Side-chain changes in an antibody Fv modelled against a Saccharopolyspora zinc finger protein

The target, a Saccharopolyspora zinc finger protein or one domain of it, had the sequence: MHPFHWVPADGQRHASCDQRPKGGYRSGQRVTTLCGRGVPAEAGDVAWLWETCGDCNVHAHRMAAAPLPR

The starting antibody Fv had the sequence: VH: QVQLVQSGAEVKKPGSSVKVSCKASGGTFSKYAVSWVRQAPGQGLEWMGGIDLKYGTINYAQKFQGRVTITADESTSTAYMELSSLRSEDTAVYYCARGSGGSRRPQAIWGQGTMVTVSS VL: DIQMTQSPSTLSASVGDRVTITCRASRDVAYHVAWYQQKPGKAPKLLIYLALLLQSGVPSRFSGSGSGTEFTLTISSLQPDDFATYYCQQGRGDPPYTFGGGTKVEIK

Here is the predicted structure of the unmutated complex.
Amino acid sequence: MHPFHWVPADGQRHASCDQRPKGGYRSGQRVTTLCGRGVPAEAGDVAWLWETCGDCNVHAHRMAAAPLPR
Amino acid sequence: QVQLVQSGAEVKKPGSSVKVSCKASGGTFSKYAVSWVRQAPGQGLEWMGGIDLKYGTINYAQKFQGRVTITADESTSTAYMELSSLRSEDTAVYYCARGSGGSRRPQAIWGQGTMVTVSS
Amino acid sequence: DIQMTQSPSTLSASVGDRVTITCRASRDVAYHVAWYQQKPGKAPKLLIYLALLLQSGVPSRFSGSGSGTEFTLTISSLQPDDFATYYCQQGRGDPPYTFGGGTKVEIK
């Protein structure tokens, strides 16, 4: 399992290690990103077309490669 | 390479105020957040507050609410922390810090610290 | 506010020892934990962020683990340069972004 998930927020797709809400994010719901921001999530399929946050992408790939808790 | 340079040491009387500056050289604050952290002699680190210049938000730890004011001047790339109604337990080294690159947290870049001594 | 409880407060160790320092958060902070090293008279230096990730320029003998409420910093083989005080910090959600009380690693 990945320790993070992707979420469209504030004009980009960000990664977060917050607990994913049941039923998905509501628009405006705050999420703490891997790039260290608190940003409003955007519900809706069009937001998934936004560009990927480069900083989140770097940190997400590093987390995916890191040793996970045993 | 951003460096954070803080103002010099200060000696203050109880009841007065101190204003510490934190200037970014080799960069700017305009896309970043600046945090203020203090450390009393022989004690641990204590987060006081921060300012996020991209979104214009300021937050204070509840312990300091009402006594601390954090501001910034983007034209000079300088952040300020003012602590009022000083008492002896406010004697500490005061640090400014920020994240690196586009990240706001964790605190990767730190100022050298400013010693503030409050003596009666 | 989220409290970070760090243990032990002081630890005596010899060069070459494996050193383990723990932090417990009073609430779930996911992976939003950083570890810092501080030497007397100097500002803290970031070692680990997002609980797991090694900061650029930090020796690989440092590693971080944990998630949720329990976190560990490990030094696999203690070196003379590693005698210092270590702090955890949580960065989840809304401020304040609180620190643990610190762990002083001393020469045995």

The target site combined a helical face (Asp55, Val58, His59, Arg62, Met63), a strand-and-loop segment from Thr32 to Gly38, and loop residues including Pro3, Cys17, Asp18 and Ala66. Initially, CDR-H3 lay against target Cys35 to Arg37, CDR-L2 faced the helix, and CDR-L1 and CDR-L3 covered the region around target Cys17, Asp18 and Thr32. Residues are numbered sequentially along each chain.

Every reported effect rested on a computed assessment of a predicted interface; neither structures nor outcomes were measured. Each variant was built on and compared with the best design so far, termed the reference.

(1) Heavy-chain Y55L with light-chain A30G and Y49W gave a poorer predicted binder. In the reference, heavy-chain Tyr55 (CDR-H2) hydrogen-bonded to target Arg37, light-chain Ala30 (CDR-L1) touched target Cys17, and light-chain framework Tyr49 lay against target His59 while hydrogen-bonding to Arg62. Removing the tyrosine hydroxyls may have mattered, but the variant could not be placed reliably, and the starting design remained the reference.

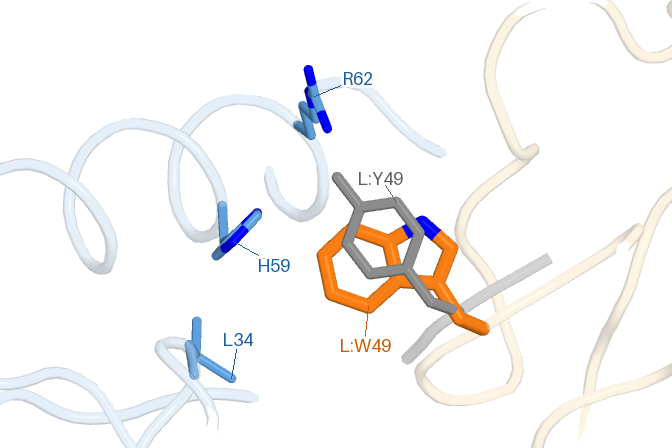
Light-chain Y49W beside target Leu34, His59 and Arg62, with the old side chain in gray, the new one in orange and target residues in blue. Only one of the repeated predictions is pictured each time, with dashes for its possible hydrogen bonds; the text counts only contacts that most of the models share.

(2) Heavy-chain S103N, in CDR-H3, was expected to enhance affinity greatly. Serine had only grazed target Cys35 and His59, whereas asparagine rested against both and hydrogen-bonded to the target backbone at Leu34 and Gly36. The backbone of heavy-chain Gly101 also gained a hydrogen bond to target His59. An amide can both donate and accept hydrogen bonds, and its extra reach probably brought it to main-chain groups that serine missed. This variant became the reference.

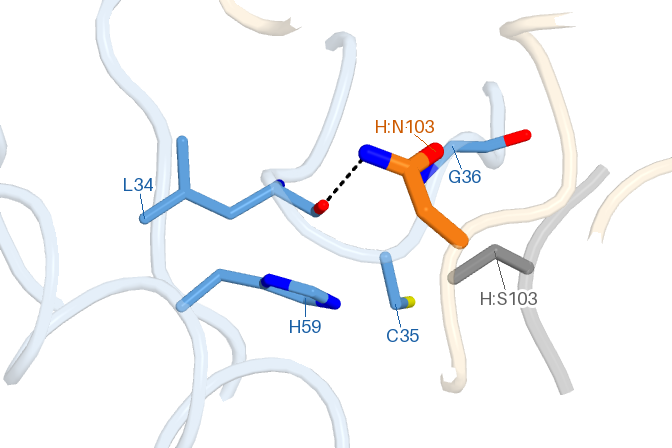
Heavy-chain S103N with target Leu34, Cys35, Gly36 and His59.

(3) With heavy-chain N103H and R104Q and light-chain L52N, the modelled interface deteriorated sharply. Heavy-chain His103 kept the hydrogen bond to target Leu34 but not that to Gly36. Its neighbour Gln104 preserved a main-chain bond with target Cys35, yet lacked the arginine's packing on Gly36 and Arg37. In CDR-L2, light-chain Asn52 gave up the leucine's contact with target Ala66. These losses could not be weighed separately, and the variant was discarded.

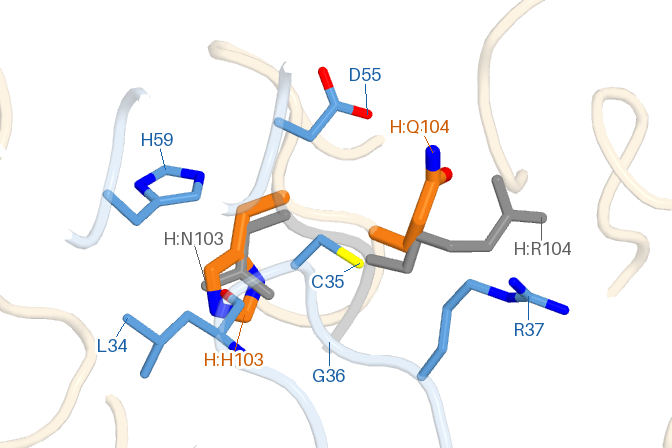
Heavy-chain N103H and R104Q with target Leu34 to Arg37, Asp55 and His59.

(4) Heavy-chain N103Y with light-chain A30P and G91H was predicted to be strongly deleterious. Heavy-chain Tyr103 covered target Leu34 to Gly36 and His59 but no longer hydrogen-bonded to the backbone, suggesting that bulk was a poor substitute for the amide. Light-chain Pro30 still touched target Cys17, while His91 (CDR-L3) made no persistent contact where glycine had brushed target Thr32. Heavy-chain Arg104 and light-chain Arg92 also lost packing on target Gly36 and Asp18, respectively. The reference stood.

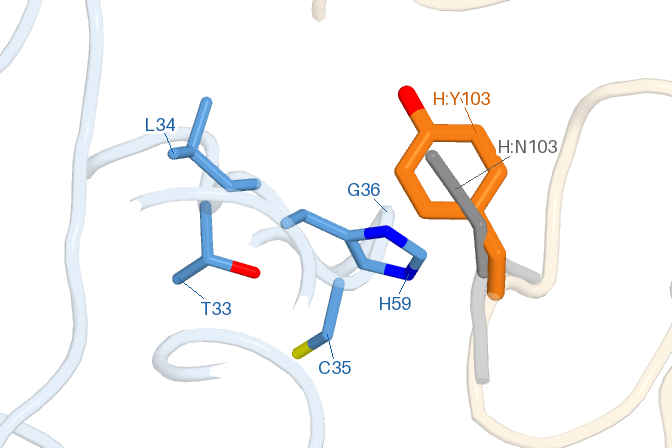
Heavy-chain N103Y with target Thr33 to Gly36 and His59.

(5) Heavy-chain G102H and N103M with light-chain R92Y were expected to reduce affinity. In CDR-H3, His102 turned a marginal contact into packing on target Asp55, Val58 and His59, with hydrogen bonds to Asp55 and His59. Heavy-chain Met103, however, could not reproduce the amide's hydrogen bonds. In CDR-L3, Tyr92 exchanged a salt bridge to target Asp18 for packing on Asp18 and Thr32, and light-chain His32 lost its hydrogen bond to Asp18. The polar losses apparently outweighed the gains, and nothing was retained.

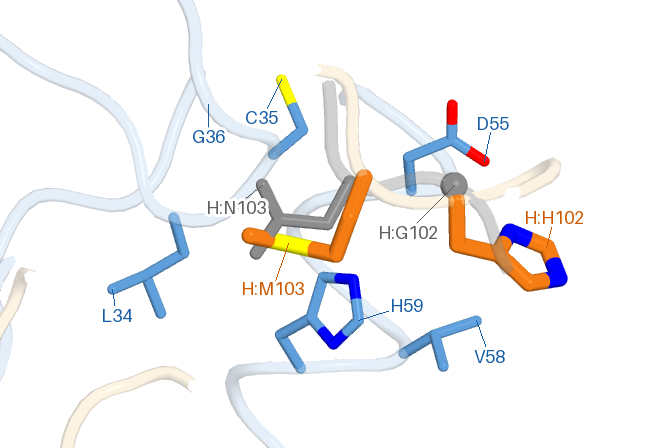
Heavy-chain N103M and G102H with target Leu34 to Gly36, Asp55, Val58 and His59.

(6) Heavy-chain N103R with light-chain H32K and L53R produced a much poorer predicted binder. No dependable binding arrangement emerged. Besides Asn103, the changes removed light-chain His32 (CDR-L1), which had contacted target Cys17, Asp18 and Thr32, and light-chain Leu53 (CDR-L2), which had rested on target Arg62 and Met63. Added positive charge near target Arg62 might have been repulsive, although this was conjecture. The variant was set aside.

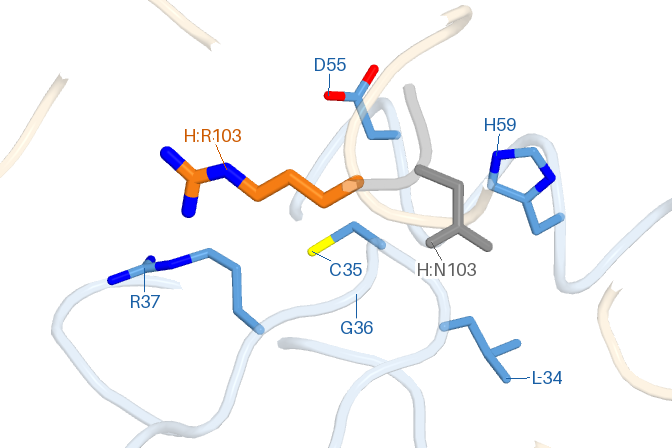
Heavy-chain N103R, laid onto the earlier design's pose, with target Leu34 to Arg37, Asp55 and His59.

(7) The combination of heavy-chain Y55R and N103L with light-chain R92Y was expected to reduce affinity substantially. Heavy-chain Arg55 formed a salt bridge with target Asp10, but sat near the like charges of target Arg30 and Arg37, where tyrosine had packed on Arg37. Heavy-chain Leu103 kept only the contact with target His59, and light-chain Tyr92 scarcely reached target Asp18 or Thr32. Repulsion and lost polar contacts both plausibly contributed; the reference was unchanged.

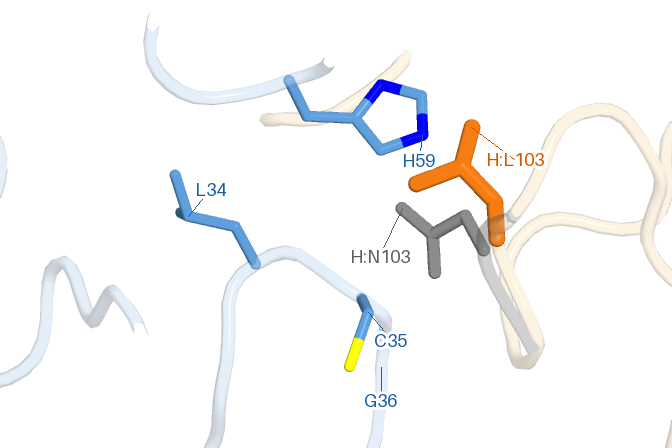
Heavy-chain N103L with target Leu34, Cys35, Gly36 and His59.

(8) Heavy-chain Y55R, G102T and N103L together were predicted to be deleterious. Heavy-chain Arg55 again approached target Arg30, heavy-chain Lys54 and Arg104 came close to the like charge of target Arg37, and Leu103 again lacked hydrogen bonds. Heavy-chain Thr102, by contrast, lay against target Asp55 and His59 and bonded to His59 through both backbone and side chain. The penalty was smaller than in variant 7, which could reflect either the threonine or the retained light-chain Arg92. These changes were not kept.

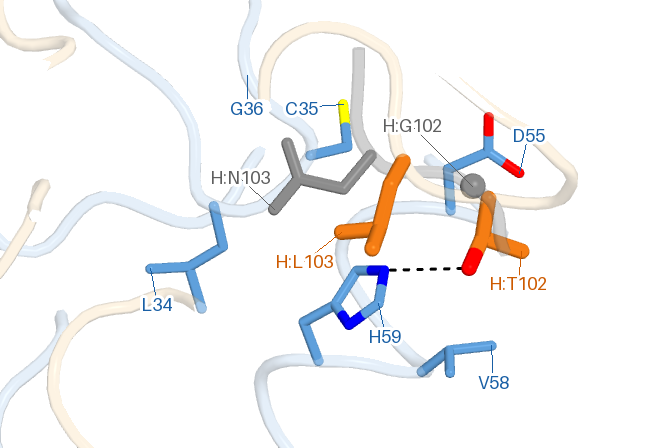
Heavy-chain N103L and G102T with target Leu34 to Gly36, Asp55, Val58 and His59.

(9) The modelled interface deteriorated severely with heavy-chain R105L alone. This CDR-H3 arginine had packed on target Gly36 and hydrogen-bonded to its backbone, and without it the Fv had no reliable placement. Glycine leaves the main chain accessible, which probably suited a long hydrogen-bond donor better than a shorter, nonpolar side chain. Arginine was retained.

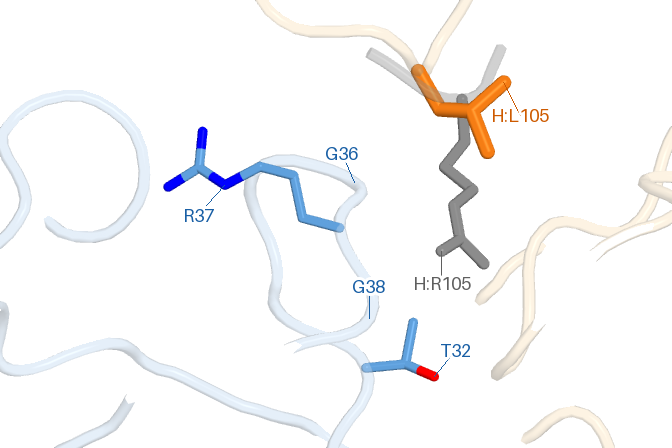
Heavy-chain R105L with target Thr32, Gly36, Arg37 and Gly38.

(10) Heavy-chain G101T and R105S with light-chain Y31F gave a far poorer predicted binder. In the reference, the heavy-chain Gly101 backbone bonded to target His59, and light-chain Tyr31 (CDR-L1) lay on target Pro3, Cys17 and Met63. The variant's position was too uncertain to assign new contacts. Given variant 9, losing heavy-chain Arg105 may have been sufficient, leaving the other changes unjudged. None was adopted.

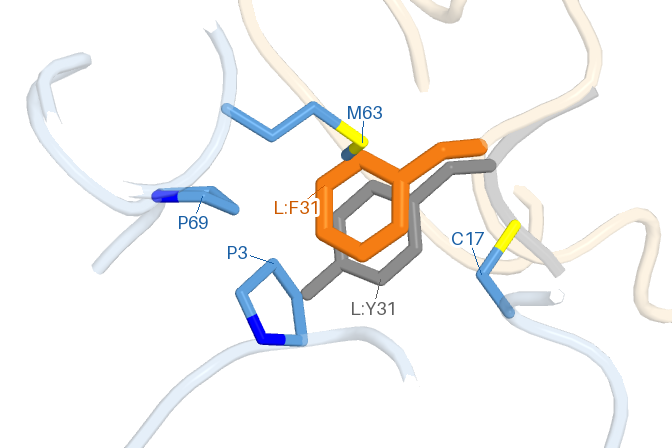
Light-chain Y31F with target Pro3, Cys17, Met63 and Pro69.

(11) Heavy-chain N103A with light-chain Y49Q and R92M was predicted to be highly deleterious. Heavy-chain Ala103 had no stable contact with the target. Light-chain Gln49 only skimmed target His59 and Arg62, to which the tyrosine had hydrogen-bonded, and light-chain Met92 lost the salt bridge to target Asp18. Polar contacts thus disappeared across the site with little in return, a likely cause of the decline. The reference was kept.

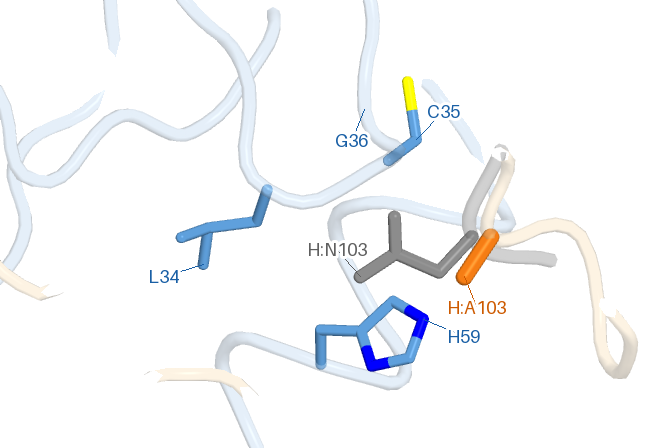
Heavy-chain N103A with target Leu34, Cys35, Gly36 and His59.

(12) Heavy-chain G102T with light-chain Y31M and R92Y was expected to enhance affinity. Heavy-chain Thr102 repeated its packing on target Asp55 and His59 and its hydrogen bonding to His59, now with Asn103 in place, while Gly101 lost its own bond to His59. Light-chain Met31 touched target Cys17 and Met63 but not Pro3. Light-chain Tyr92 lay on target Asp18 and Thr32 without the salt bridge, and light-chain His32 released Cys17 and Asp18. The threonine's small, hydroxyl-bearing side chain offered a plausible explanation, although its effect was not isolated. All three changes entered the reference.

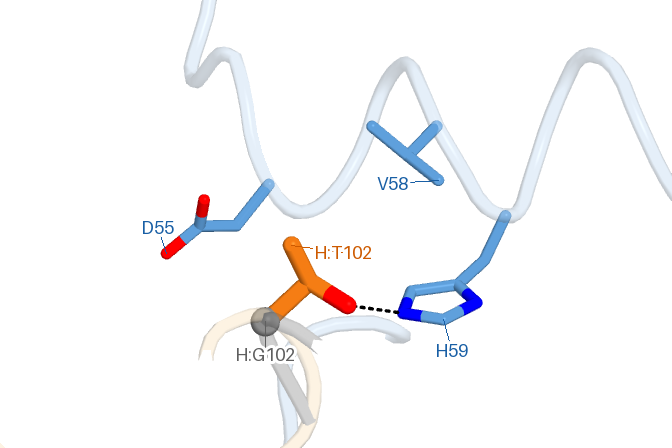
Heavy-chain G102T with target Asp55, Val58 and His59.

(13) A much poorer predicted binder resulted from heavy-chain T102G, N103S and R104Y. Heavy-chain Gly102 left the target helix and merely brushed target Arg37, Ser103 bonded to the backbone of target Cys35 instead of Leu34 and Gly36, and Tyr104 made no lasting contact. Light-chain Tyr49 also lost its hydrogen bond to target His59. The altered partners suggested that CDR-H3 had slipped along the surface, and the variant was dropped.

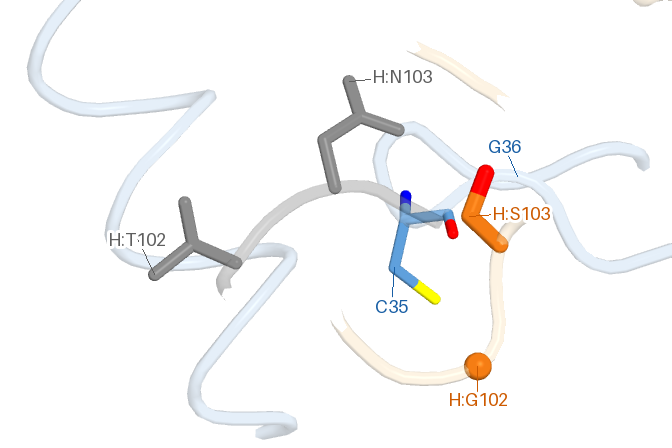
Heavy-chain N103S and T102G with target Cys35 and Gly36, the old binder laid onto the new pose.

(14) The modelled interface improved with heavy-chain S100M and G101E and light-chain L52F. In CDR-H3, Met100 reached target His59 where serine had made no consistent contact, while Glu101, like the glycine, only grazed target Asp55. Light-chain Phe52 settled against target Met63 and Ala66, which leucine had scarcely touched in the current reference. Added nonpolar contact may have helped, but no individual change could be credited. All three were carried forward.

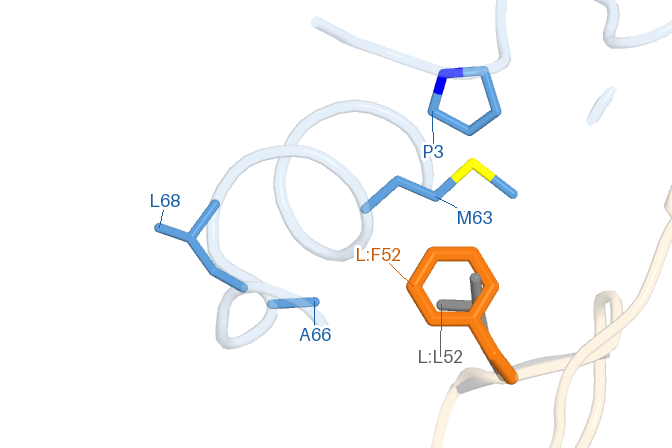
Light-chain L52F with target Pro3, Met63, Ala66 and Leu68.

(15) Light-chain A30L was expected to reduce affinity markedly. The leucine kept alanine's contact with target Cys17 and added one with Asp18, so the contacts alone did not explain the result. A bulkier nonpolar group might have crowded this loop or shielded the aspartate from water. Alanine stayed.

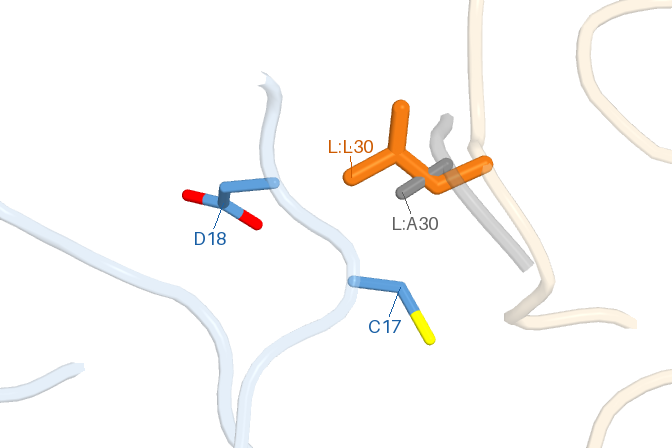
Light-chain A30L with target Cys17 and Asp18.

(16) Heavy-chain T102H was predicted to be deleterious. Histidine kept the backbone hydrogen bond to target His59, added packing on Val58 and hydrogen-bonded to Asp55, but lost the threonine's side-chain bond to His59. Heavy-chain Met100 also lost its packing on target His59, and light-chain Tyr49 its hydrogen bond to that residue. The larger ring seemed to disturb the arrangement around His59, so threonine remained.

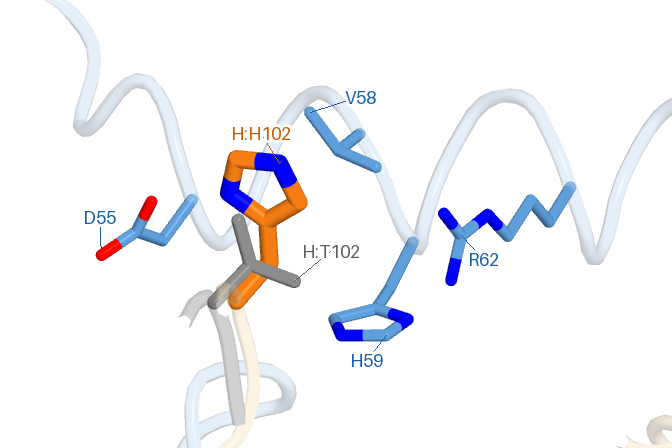
Heavy-chain T102H with target Asp55, Val58, His59 and Arg62.

(17) Light-chain F52P was predicted to be roughly neutral. Proline abandoned the contacts with target Met63 and Ala66, and heavy-chain Met100 no longer packed on target His59. Both interactions therefore appeared dispensable, which weakened the packing explanation for variant 14. The reference kept its phenylalanine.

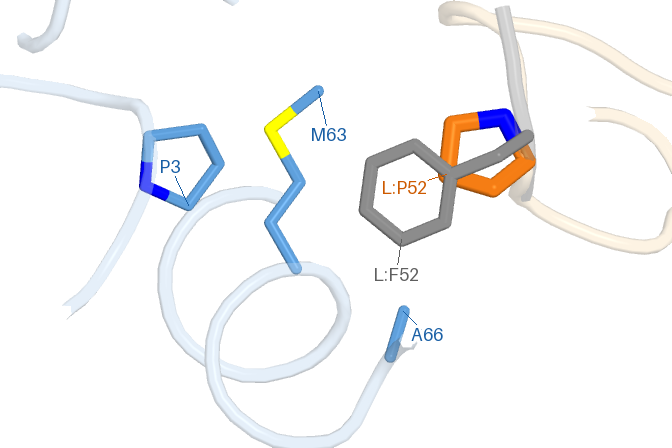
Light-chain F52P with target Pro3, Met63 and Ala66.

(18) With heavy-chain T102K, R104D and R105H, the modelled interface deteriorated greatly. The replaced CDR-H3 residues had engaged target Asp55 and His59 on one side and Cys35 to Arg37 on the other, and no trustworthy placement was obtained without them. This agreed with the earlier results for heavy-chain Arg105, although the individual effects were inseparable. The variant was not retained.

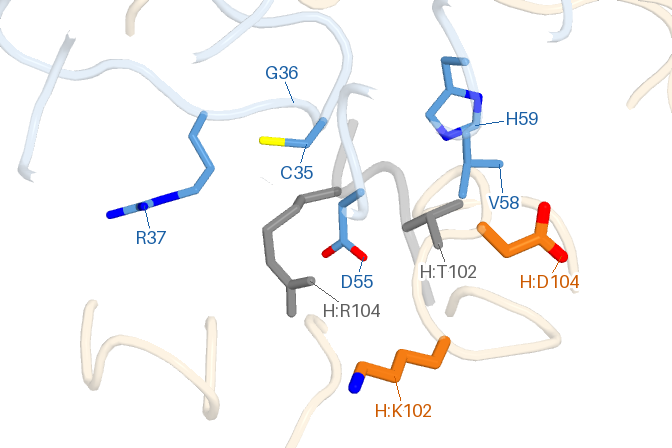
Heavy-chain T102K and R104D, laid onto the earlier design's pose, with target Cys35 to Arg37, Asp55, Val58 and His59.

Variant 14 was the best design overall, with a confidently modelled interface and a predicted affinity far better than the start. It carried heavy-chain S100M, G101E, G102T and S103N and light-chain Y31M, L52F and R92Y.

Its sequence was: VH: QVQLVQSGAEVKKPGSSVKVSCKASGGTFSKYAVSWVRQAPGQGLEWMGGIDLKYGTINYAQKFQGRVTITADESTSTAYMELSSLRSEDTAVYYCARGMETNRRPQAIWGQGTMVTVSS VL: DIQMTQSPSTLSASVGDRVTITCRASRDVAMHVAWYQQKPGKAPKLLIYLAFLLQSGVPSRFSGSGSGTEFTLTISSLQPDDFATYYCQQGYGDPPYTFGGGTKVEIK

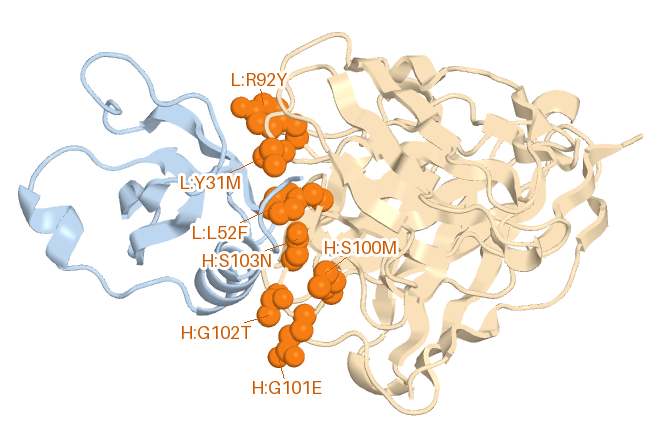
The whole final complex, with the target in pale blue, the binder in pale orange and side chains that differ from the start as orange spheres.

The predictions favored a CDR-H3 that hydrogen-bonded to the target backbone from Leu34 to Gly36 while also engaging His59. The clearest evidence, from single changes, supported a compact amide at heavy-chain 103, arginine at 105, and threonine rather than histidine at 102. Heavy-chain Arg104 and Tyr55 packed near target Arg37, and light-chain Tyr49 bonded to target His59 and Arg62. Replacing any of these three accompanied poorer predictions, though always alongside other changes.

In the light chain, small alanine was favored over leucine at position 30, beside target Cys17. Position 52 tolerated either phenylalanine or proline, and a salt bridge from position 92 to target Asp18 was not essential. The predictions argued against exchanging the polar CDR-H3 side chains for hydrophobic bulk and, more tentatively, against adding positive charge near the target's arginines. Additional contact alone did not ensure a better predicted binder.